Side-chain replacements in a nanobody against an Acinetobacter DUF2087 protein

The site on this DUF2087 domain-containing protein from Acinetobacter posed a mixed chemical problem. Acidic and basic side chains lay among aromatic and aliphatic ones, so a binder had to cover nonpolar surface without burying unpartnered charges. All structures and effects on binding described here were computed, and none was measured.

Target sequence: MNTTTSEITVHQQDLLVILQRLLKKKDFTLKNLKQEEFQTCLGLASLTIPSSQILNEKDVNQALKHWLNSTGSILWIDHVELRRTLIDYGFLHRNLAGNEYQRLQLLDKHPAKTYIDLLSTMDIDVTVFKIKQQLEQQKLERMNQHMKGAH

Starting nanobody (VHH), 124 residues: QVQLQESGGGLVQTGGSLRLSCKASGRTSRIPRMAWSRQAPGKQREFVASIRVFSGITYYSGSVKGRFTVSRDNAKETVYLQMNDLKPEDSAVYYCAARVPSSSDADDDDYDYWGRGTQVTVSS

Folding the sequences together gives this model.
């Protein structure tokens, strides 16, 4: 027994804070992310790729383009940069011939391992939707307060 | 921003073994690939082995496959090259290299940082 209920709850709270930070950002690239945000962002993108299949490049590109147009739309990169970054940081493997891709099961020591395991137990779409709604409500409240305070 | 320091070179007889070390320092948390290359006098530098830091996947040149093993200790931020069954043609300066991706550039095989090298001499 390696993890207690209290530790799971702390990791879930940390993940939700990271997700909120990521989804609040504007006009960012992967270079500008702190380490936890960087790893969590890549982990989210990787989960759009089916884990049990060997895929060709077209299918991987389609999944990543879809993600960049939905959950990942705040990220200012193209699908080619995202795909190569996922390979470099251990989320995705491309064979030597370059025609087969497979989502990797992360090593236990991988910096994203704990958060990806938690993300895999969540309804990610619902969670992201709720956070985006909260951020939009906060934006509207700030606009209303600014307009009331204007001279 | 990244410094690499090789060690462990020396003189060894044919059939012997050496273990090279490469310690990385500076801003190392974003290094996804590390590699060993070597250069003998009068020859071009050649690829020996590489490791993908986050997946553990390794690659070897045909001339060393089965004899050399690349590995990494993440806690020490150190990459190793275990060289077994050494031959006189393995004699070279061995260089450690690191790749830090900065973009989606198609030339992902280039390495951004290099160490000073360590001499390996295999005697008959």
């Amino acid at each position: 027994m390696n993890t207690t209920t209290s530790e799971i709850t702390v990791h879930q709270q940390d993940l939700l804070v990271i997700l909120q930070r990521l989804l609040k950002k504007k006009d960012f690239t992967l270079k500008n992310l702190k380490q936890e945000e960087f790893q969590t962002c890549l982990g989210l993108a990787s989960l759009t790729i089916p884990s049990s299949q060997i895929l060709n490049e077209k299918d991987v590109n389609q999944a990543l383009k879809h993600w960049l147009n939905s959950t990942g739309s705040i990220l200012w990169i193209d699908h080619v940069e995202l795909r190569r970054t996922l390979i470099d940081y251990g989320f995705l493997h491309r064979n030597l011939a370059g025609n087969e891709y497979q989502r990797l099961q992360l090593l236990d020591k991988h910096p994203a391992k704990t958060y990806i395991d938690l993300l895999s137990t969540m309804d990610i779409d619902v969670t992201v939707f709720k956070i985006k709604q909260q951020l939009e409500q906060q934006k509207l409240e700030r606009m209303n307060q600014h307009m009331k305070g204007a001279h | 921003q990244v410094q690499l320091q090789e060690s462990g070179g020396g003189l060894v007889q044919t059939g012997g073994s050496l273990r090279l070390s490469c310690k990385a320092s500076g801003r190392t948390s974003r290094i996804p690939r590390m590699a060993w290359s070597r250069q003998a006098p009068g020859k071009q530098r050649e690829f020996v082995a590489s490791i993908r830091v986050f997946s553990g996947i390794t690659y070897y040149s045909g001339s060393v496959k089965g004899r050399f093993t690349v590995s990494r200790d993440n806690a020490k931020e150190t990459v190793y090259l275990q060289m077994n069954d050494l031959k006189p043609e393995d004699s070279a300066v061995y260089y450690c290299a690191a790749r830090v991706p900065s973009s989606s550039d198609a030339d992902d095989d280039d390495y951004d940082y290099w160490g000073r090298g360590t001499q390996v001499t295999v005697s008959s």

Residues were numbered sequentially along each chain, not by an antibody scheme. Replacements were made in the binder, and each design was built from and compared with the best so far, called the working design.

Design 1. D108N in CDR3 gave no predicted change in binding. Neither aspartate nor asparagine made a lasting contact with the target, so removing the charge apparently cost nothing in this pose. The starting sequence remained the working design.

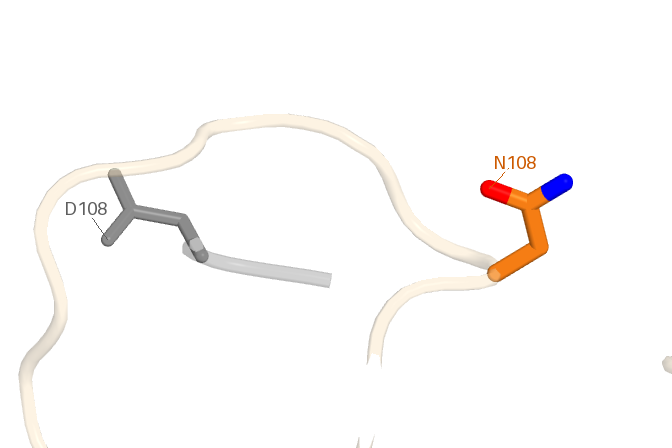
D108N, with the old binder overlaid on the new pose and no target residue near enough to draw; close-ups show old side chains in gray, new ones in orange and target residues in blue. Only one of the repeated predictions is pictured each time, with dashes for its possible hydrogen bonds; the text follows the consensus of the predictions, so the two can differ.

Design 2. S104R in CDR3 produced equivalent predicted binding. The serine's backbone had hydrogen-bonded to target R84, whereas the arginine only grazed that residue. The bond therefore seemed dispensable, and the replacement was not kept.

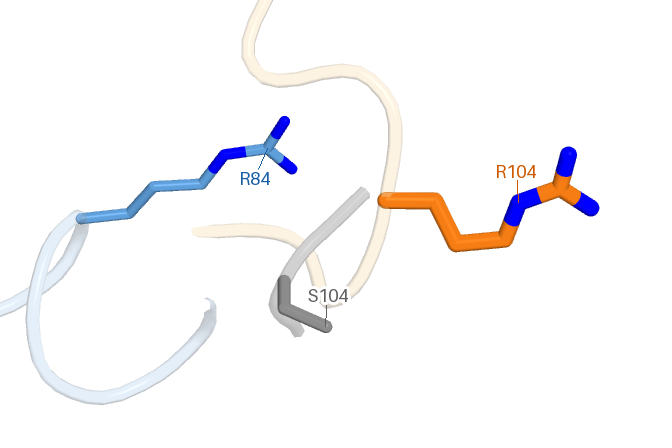
S104R beside target R84, with the old binder overlaid on the new pose.

Design 3. R52D in CDR2 with S102E in CDR3 left the modelled interaction essentially unchanged. Binder R52 had brushed target I87, and binder S102 had brushed target K31. Neither new carboxylate found a steady partner, and both were dropped.

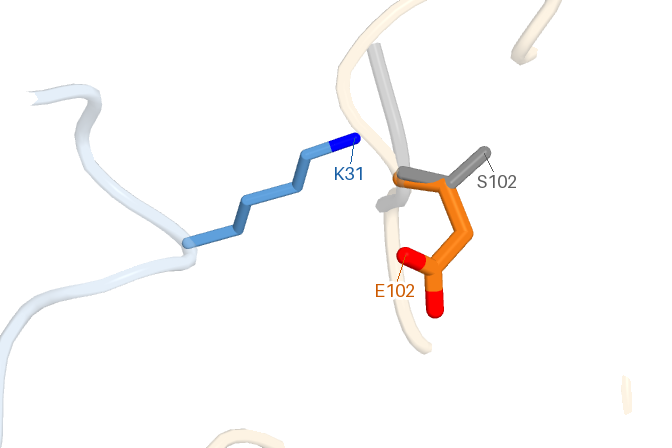
S102E and target K31.

Design 4. F54L in CDR2 made a much worse predicted binder. The phenylalanine had rested against target Y89, H110 and P111, a group of rings well suited to a flat aromatic partner. The leucine design could not be placed reliably on the target, which suggested that a smaller aliphatic side chain was no substitute. F54 stayed.

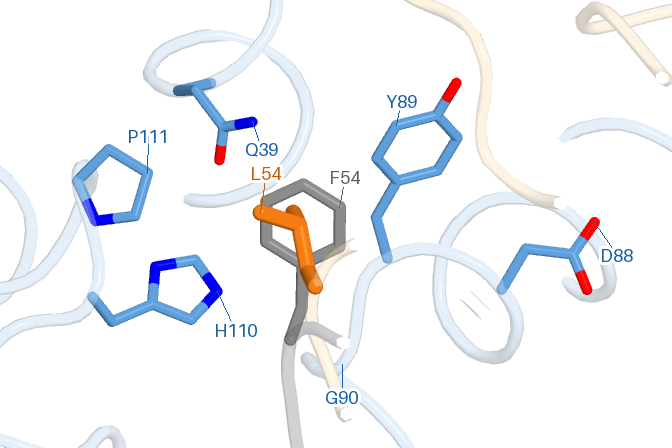
F54L with target Q39, D88, Y89, G90, H110 and P111.

Design 5. S55T in CDR2 produced looser predicted binding and was discarded. The serine had lightly touched target G90, L104 and L107, and the threonine design had no dependable pose. Branching may have crowded the site or disturbed the binder loop, but such slight contacts did not establish a cause.

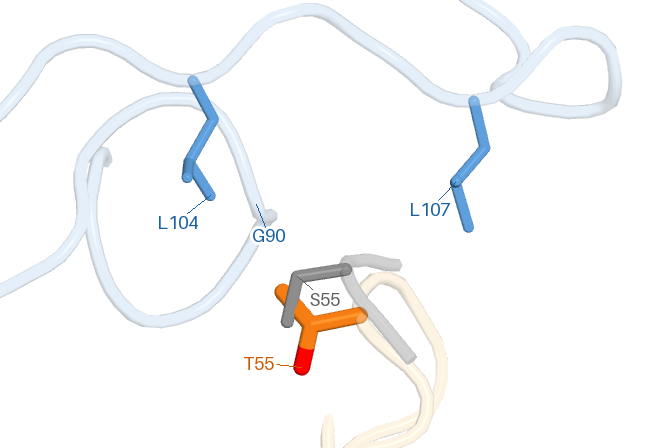
S55T with target G90, L104 and L107.

Design 6. F54I with S55Y, both in CDR2, greatly weakened the modelled interaction. The pair removed the ring facing target Y89, H110 and P111 and added bulk near target G90, L104 and L107. No reliable pose emerged. Either replacement could have been responsible, given designs 4 and 5, and neither was retained.

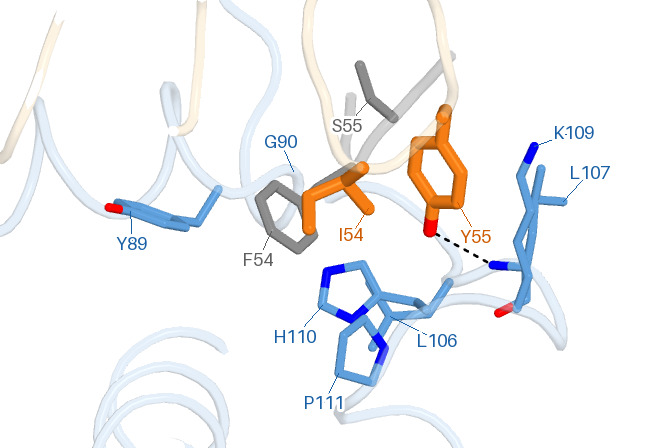
F54I and S55Y with target Y89, G90, L106, L107, K109, H110 and P111.

Design 7. P32V in CDR1, with R52Y and F54Y in CDR2, made a much better predicted binder. Binder V32 lay against target D88 and Y89 as the proline had, and binder Y54 kept the ring contacts with target Y89, H110 and P111. Where the arginine had only skimmed target I87, binder Y52 settled against I87 and D88, plausibly covering that helix better.

Elsewhere, binder I57 reached target L104, and binder Y59 gained hydrogen bonds to target H93 and the R94 backbone. Binder R30 lost its hydrogen bonds to target Q35 and the L33 backbone, along with its contact with F38. No single replacement could be credited, and all three entered the working design.

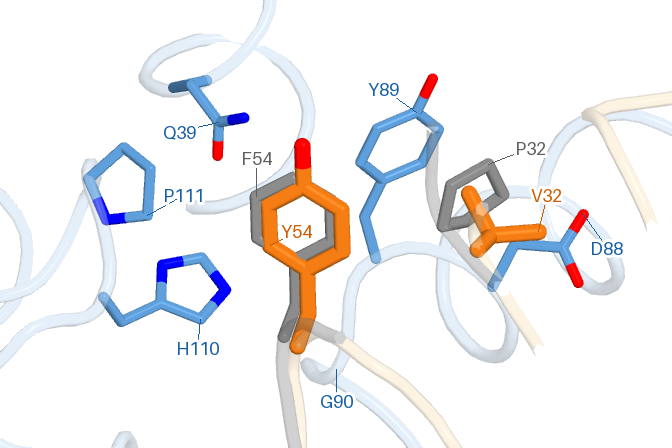
F54Y and P32V with target Q39, D88, Y89, G90, H110 and P111.

Design 8. V32I, Y54S and S104V, spanning all three CDRs, produced far looser predicted binding and were rejected. The design could not be positioned with confidence. Losing the ring against target Y89, H110 and P111 was a likely cause, in line with design 4. The extra bulk near target D88 and Y89 (position 32) and R84 (position 104) could not be assessed separately.

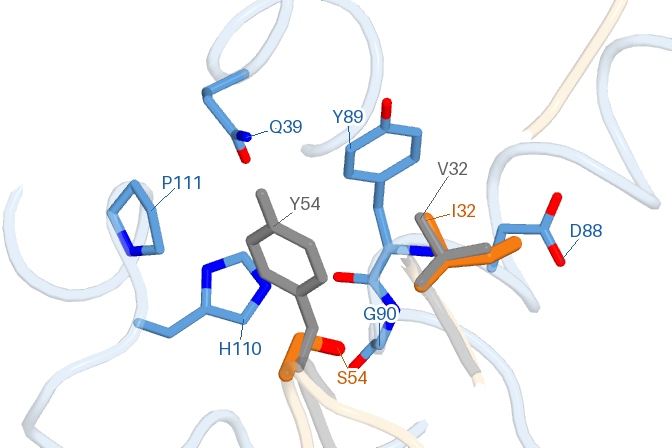
Y54S and V32I, overlaid on the earlier design's pose, with target Q39, D88, Y89, G90, H110 and P111.

Design 9. S29D in CDR1 left the modelled interaction about where it was. Neither residue engaged the target steadily, so the new charge had no evident partner. Binder D105 lost its contact with target V80 at no apparent cost. The working design was unchanged.

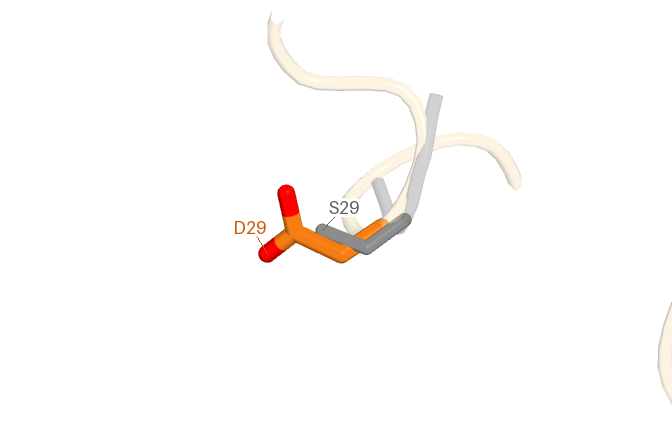
S29D, with no target residue close enough to be drawn.

Design 10. Y54M in CDR2, with S104Y and A106K in CDR3, made a much worse predicted binder and was not pursued. No trustworthy pose was obtained. Flexible methionine probably could not replace the ring against target Y89, H110 and P111. Binder S104 and A106 had both grazed target R84, so added bulk there, or repulsion between lysine and arginine, may also have contributed.

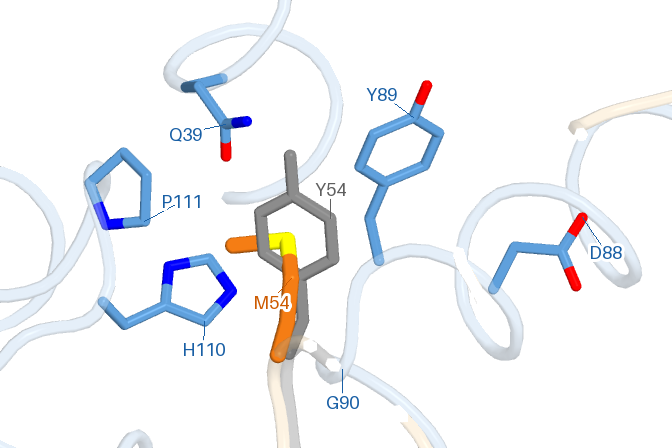
Y54M, overlaid on the earlier design's pose, with target Q39, D88, Y89, G90, H110 and P111.

Design 11. V32W in CDR1 with R99K in CDR3 produced far looser predicted binding, and the pose became uncertain. Tryptophan may have been too large for the space valine occupied against target D88 and Y89. Binder R99 had sat near the like charge of target R84, which lysine would not have relieved. The effects were not separated, and both replacements were discarded.

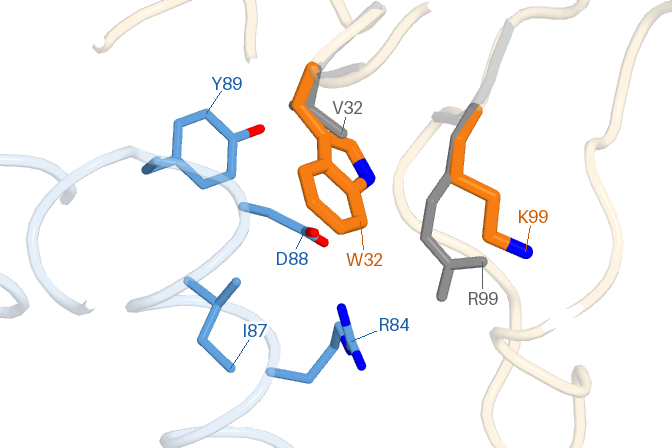
V32W and R99K, overlaid on the earlier design's pose, with target R84, I87, D88 and Y89.

Design 12. Y59F in CDR2 with P101V in CDR3 greatly weakened the modelled interaction, leaving no reliable pose. Binder Y59 had contacted target H93, N95 and L96 and hydrogen-bonded to H93 and the R94 backbone. Binder P101 had leaned on target Y89. The loss of either the polar hydroxyl or the rigid proline could have explained the result, and both original residues stayed.

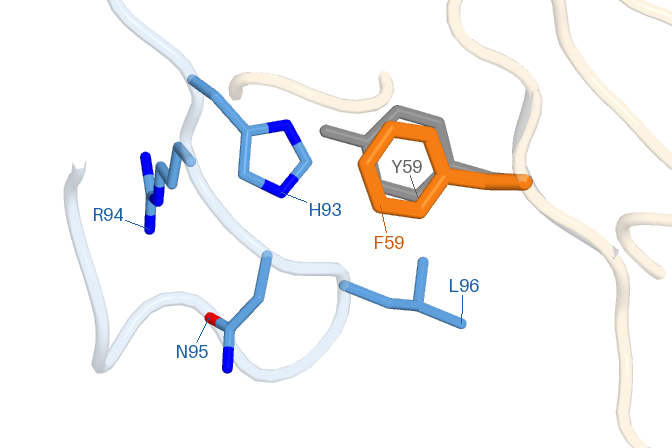
Y59F, overlaid on the earlier design's pose, with target H93, R94, N95 and L96.

Design 13. S103G with S104R in CDR3 gave no predicted change in binding. Position 103 exchanged a contact with target E81 for a faint one with target R84, and position 104 remained marginal to R84. As in design 2, this stretch seemed to contribute little. Neither replacement was kept.

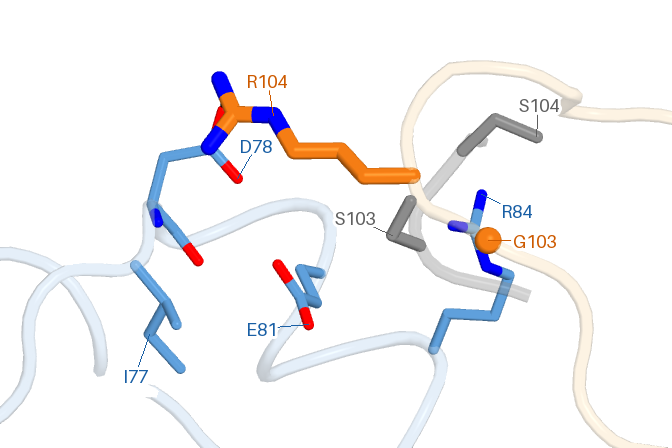
S104R and S103G with target I77, D78, E81 and R84.

Design 14. G56D in CDR2 with D105S in CDR3 produced tighter predicted binding. The glycine had hardly reached target L107, whereas the aspartate lay against it and formed a salt bridge with target K109. Position 105 gave up its contact with target V80 and its salt bridge to R83, with the serine only brushing R84.

Binder R99 also escaped the like charge of target R84 and formed a salt bridge with target D88, which binder P101 now contacted too. Better charge pairing plausibly explained the gain, although neither replacement was tested alone. Both joined the working design.

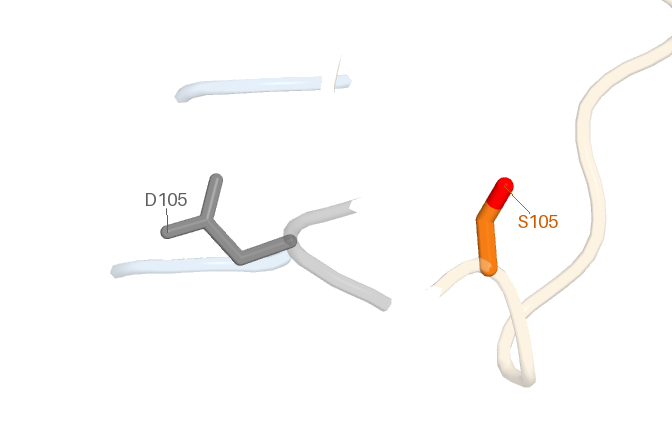
D105S, with the old binder overlaid on the new pose and no target residue close enough to be drawn.

Design 15. Y59Q in CDR2 strengthened the modelled interaction and was carried forward. Glutamine kept the contacts with target H93 and L96 and the hydrogen bond to the R94 backbone, but lost the N95 contact and the hydrogen bond to H93. Binder R33 gained a salt bridge with target D88, and framework residue F47 met target L96. A slimmer side chain that could still hydrogen-bond may have let its neighbors approach more closely.

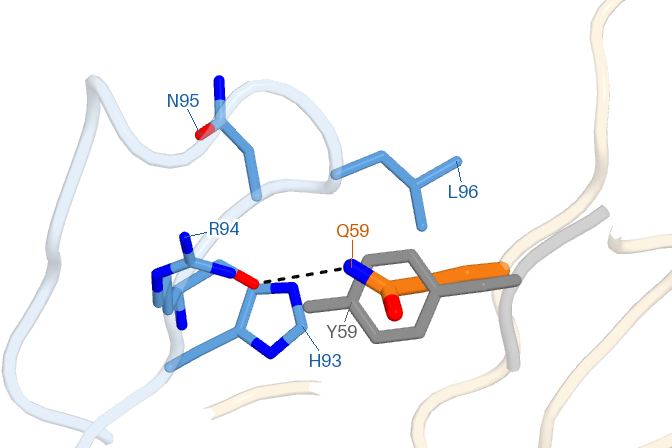
Y59Q with target H93, R94, N95 and L96.

Design 16. D56E in CDR2 with S102V in CDR3 gave no predicted change in binding. Glutamate preserved the contact with target L107 and the salt bridge with K109, suggesting that either acid would serve. Position 102 stayed out of steady contact, and binder R33 lost its salt bridge to target D88. The pair was not adopted.

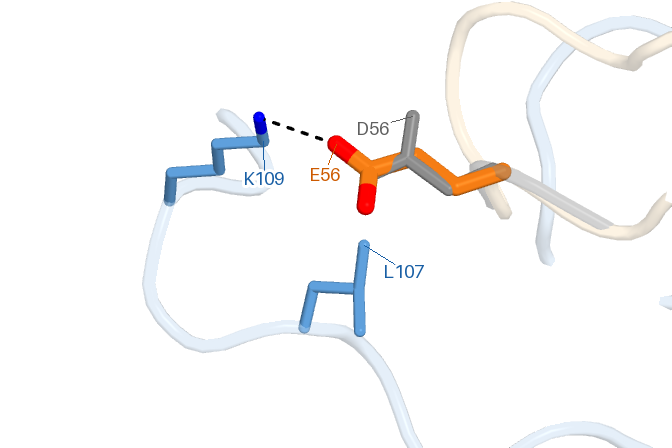
D56E with target L107 and K109.

Design 15 was the best overall, carrying P32V, R52Y, F54Y, G56D, Y59Q and D105S. Its modelled interface was confident, and it was predicted to bind far better than the starting nanobody.

Final sequence: QVQLQESGGGLVQTGGSLRLSCKASGRTSRIVRMAWSRQAPGKQREFVASIYVYSDITQYSGSVKGRFTVSRDNAKETVYLQMNDLKPEDSAVYYCAARVPSSSSADDDDYDYWGRGTQVTVSS

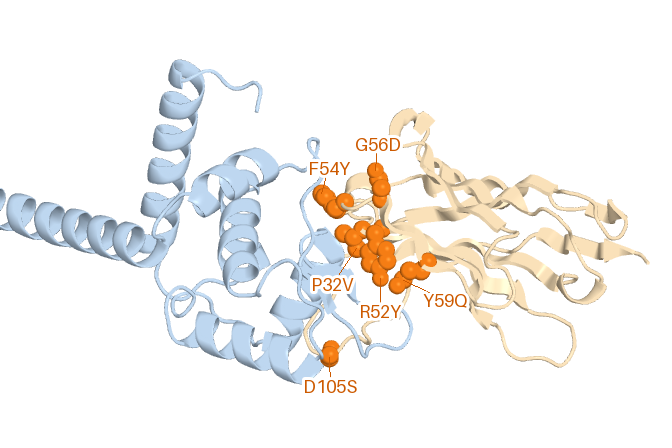
The whole final complex, with the target in pale blue, the binder in pale orange and side chains that differ from the start as orange spheres.

The predictions favored an interface centered on CDR2. Its clearest requirement was an aromatic ring at binder position 54, against target Y89, H110 and P111. The best design also placed tyrosine at 52 against target I87 and H93, an acid at 56 beside target K109, and isoleucine at 57 against target H93 and L104. At 59, glutamine was preferred to tyrosine and still bonded to the target R94 backbone. Compact binder residues V32 and P101 met target Y89, and binder F47 covered target L96.

Complementary charges completed the modelled interface. Binder R33 and R99 paired with target D88, and binder D109 with target R94. Binder D108, despite lying near the like charge of target E57, paired with target R83, R84 and R94, so its early tolerance of asparagine might not hold in the final pose.

The predictions argued against nonaromatic residues at binder position 54 and against enlarging S55. Less certainly, because these were tested only in combination, they disfavored anything larger than valine at 32, a nonpolar residue at 59 and the loss of P101. Charges added without a partner, as at 29 and 102, brought no predicted benefit.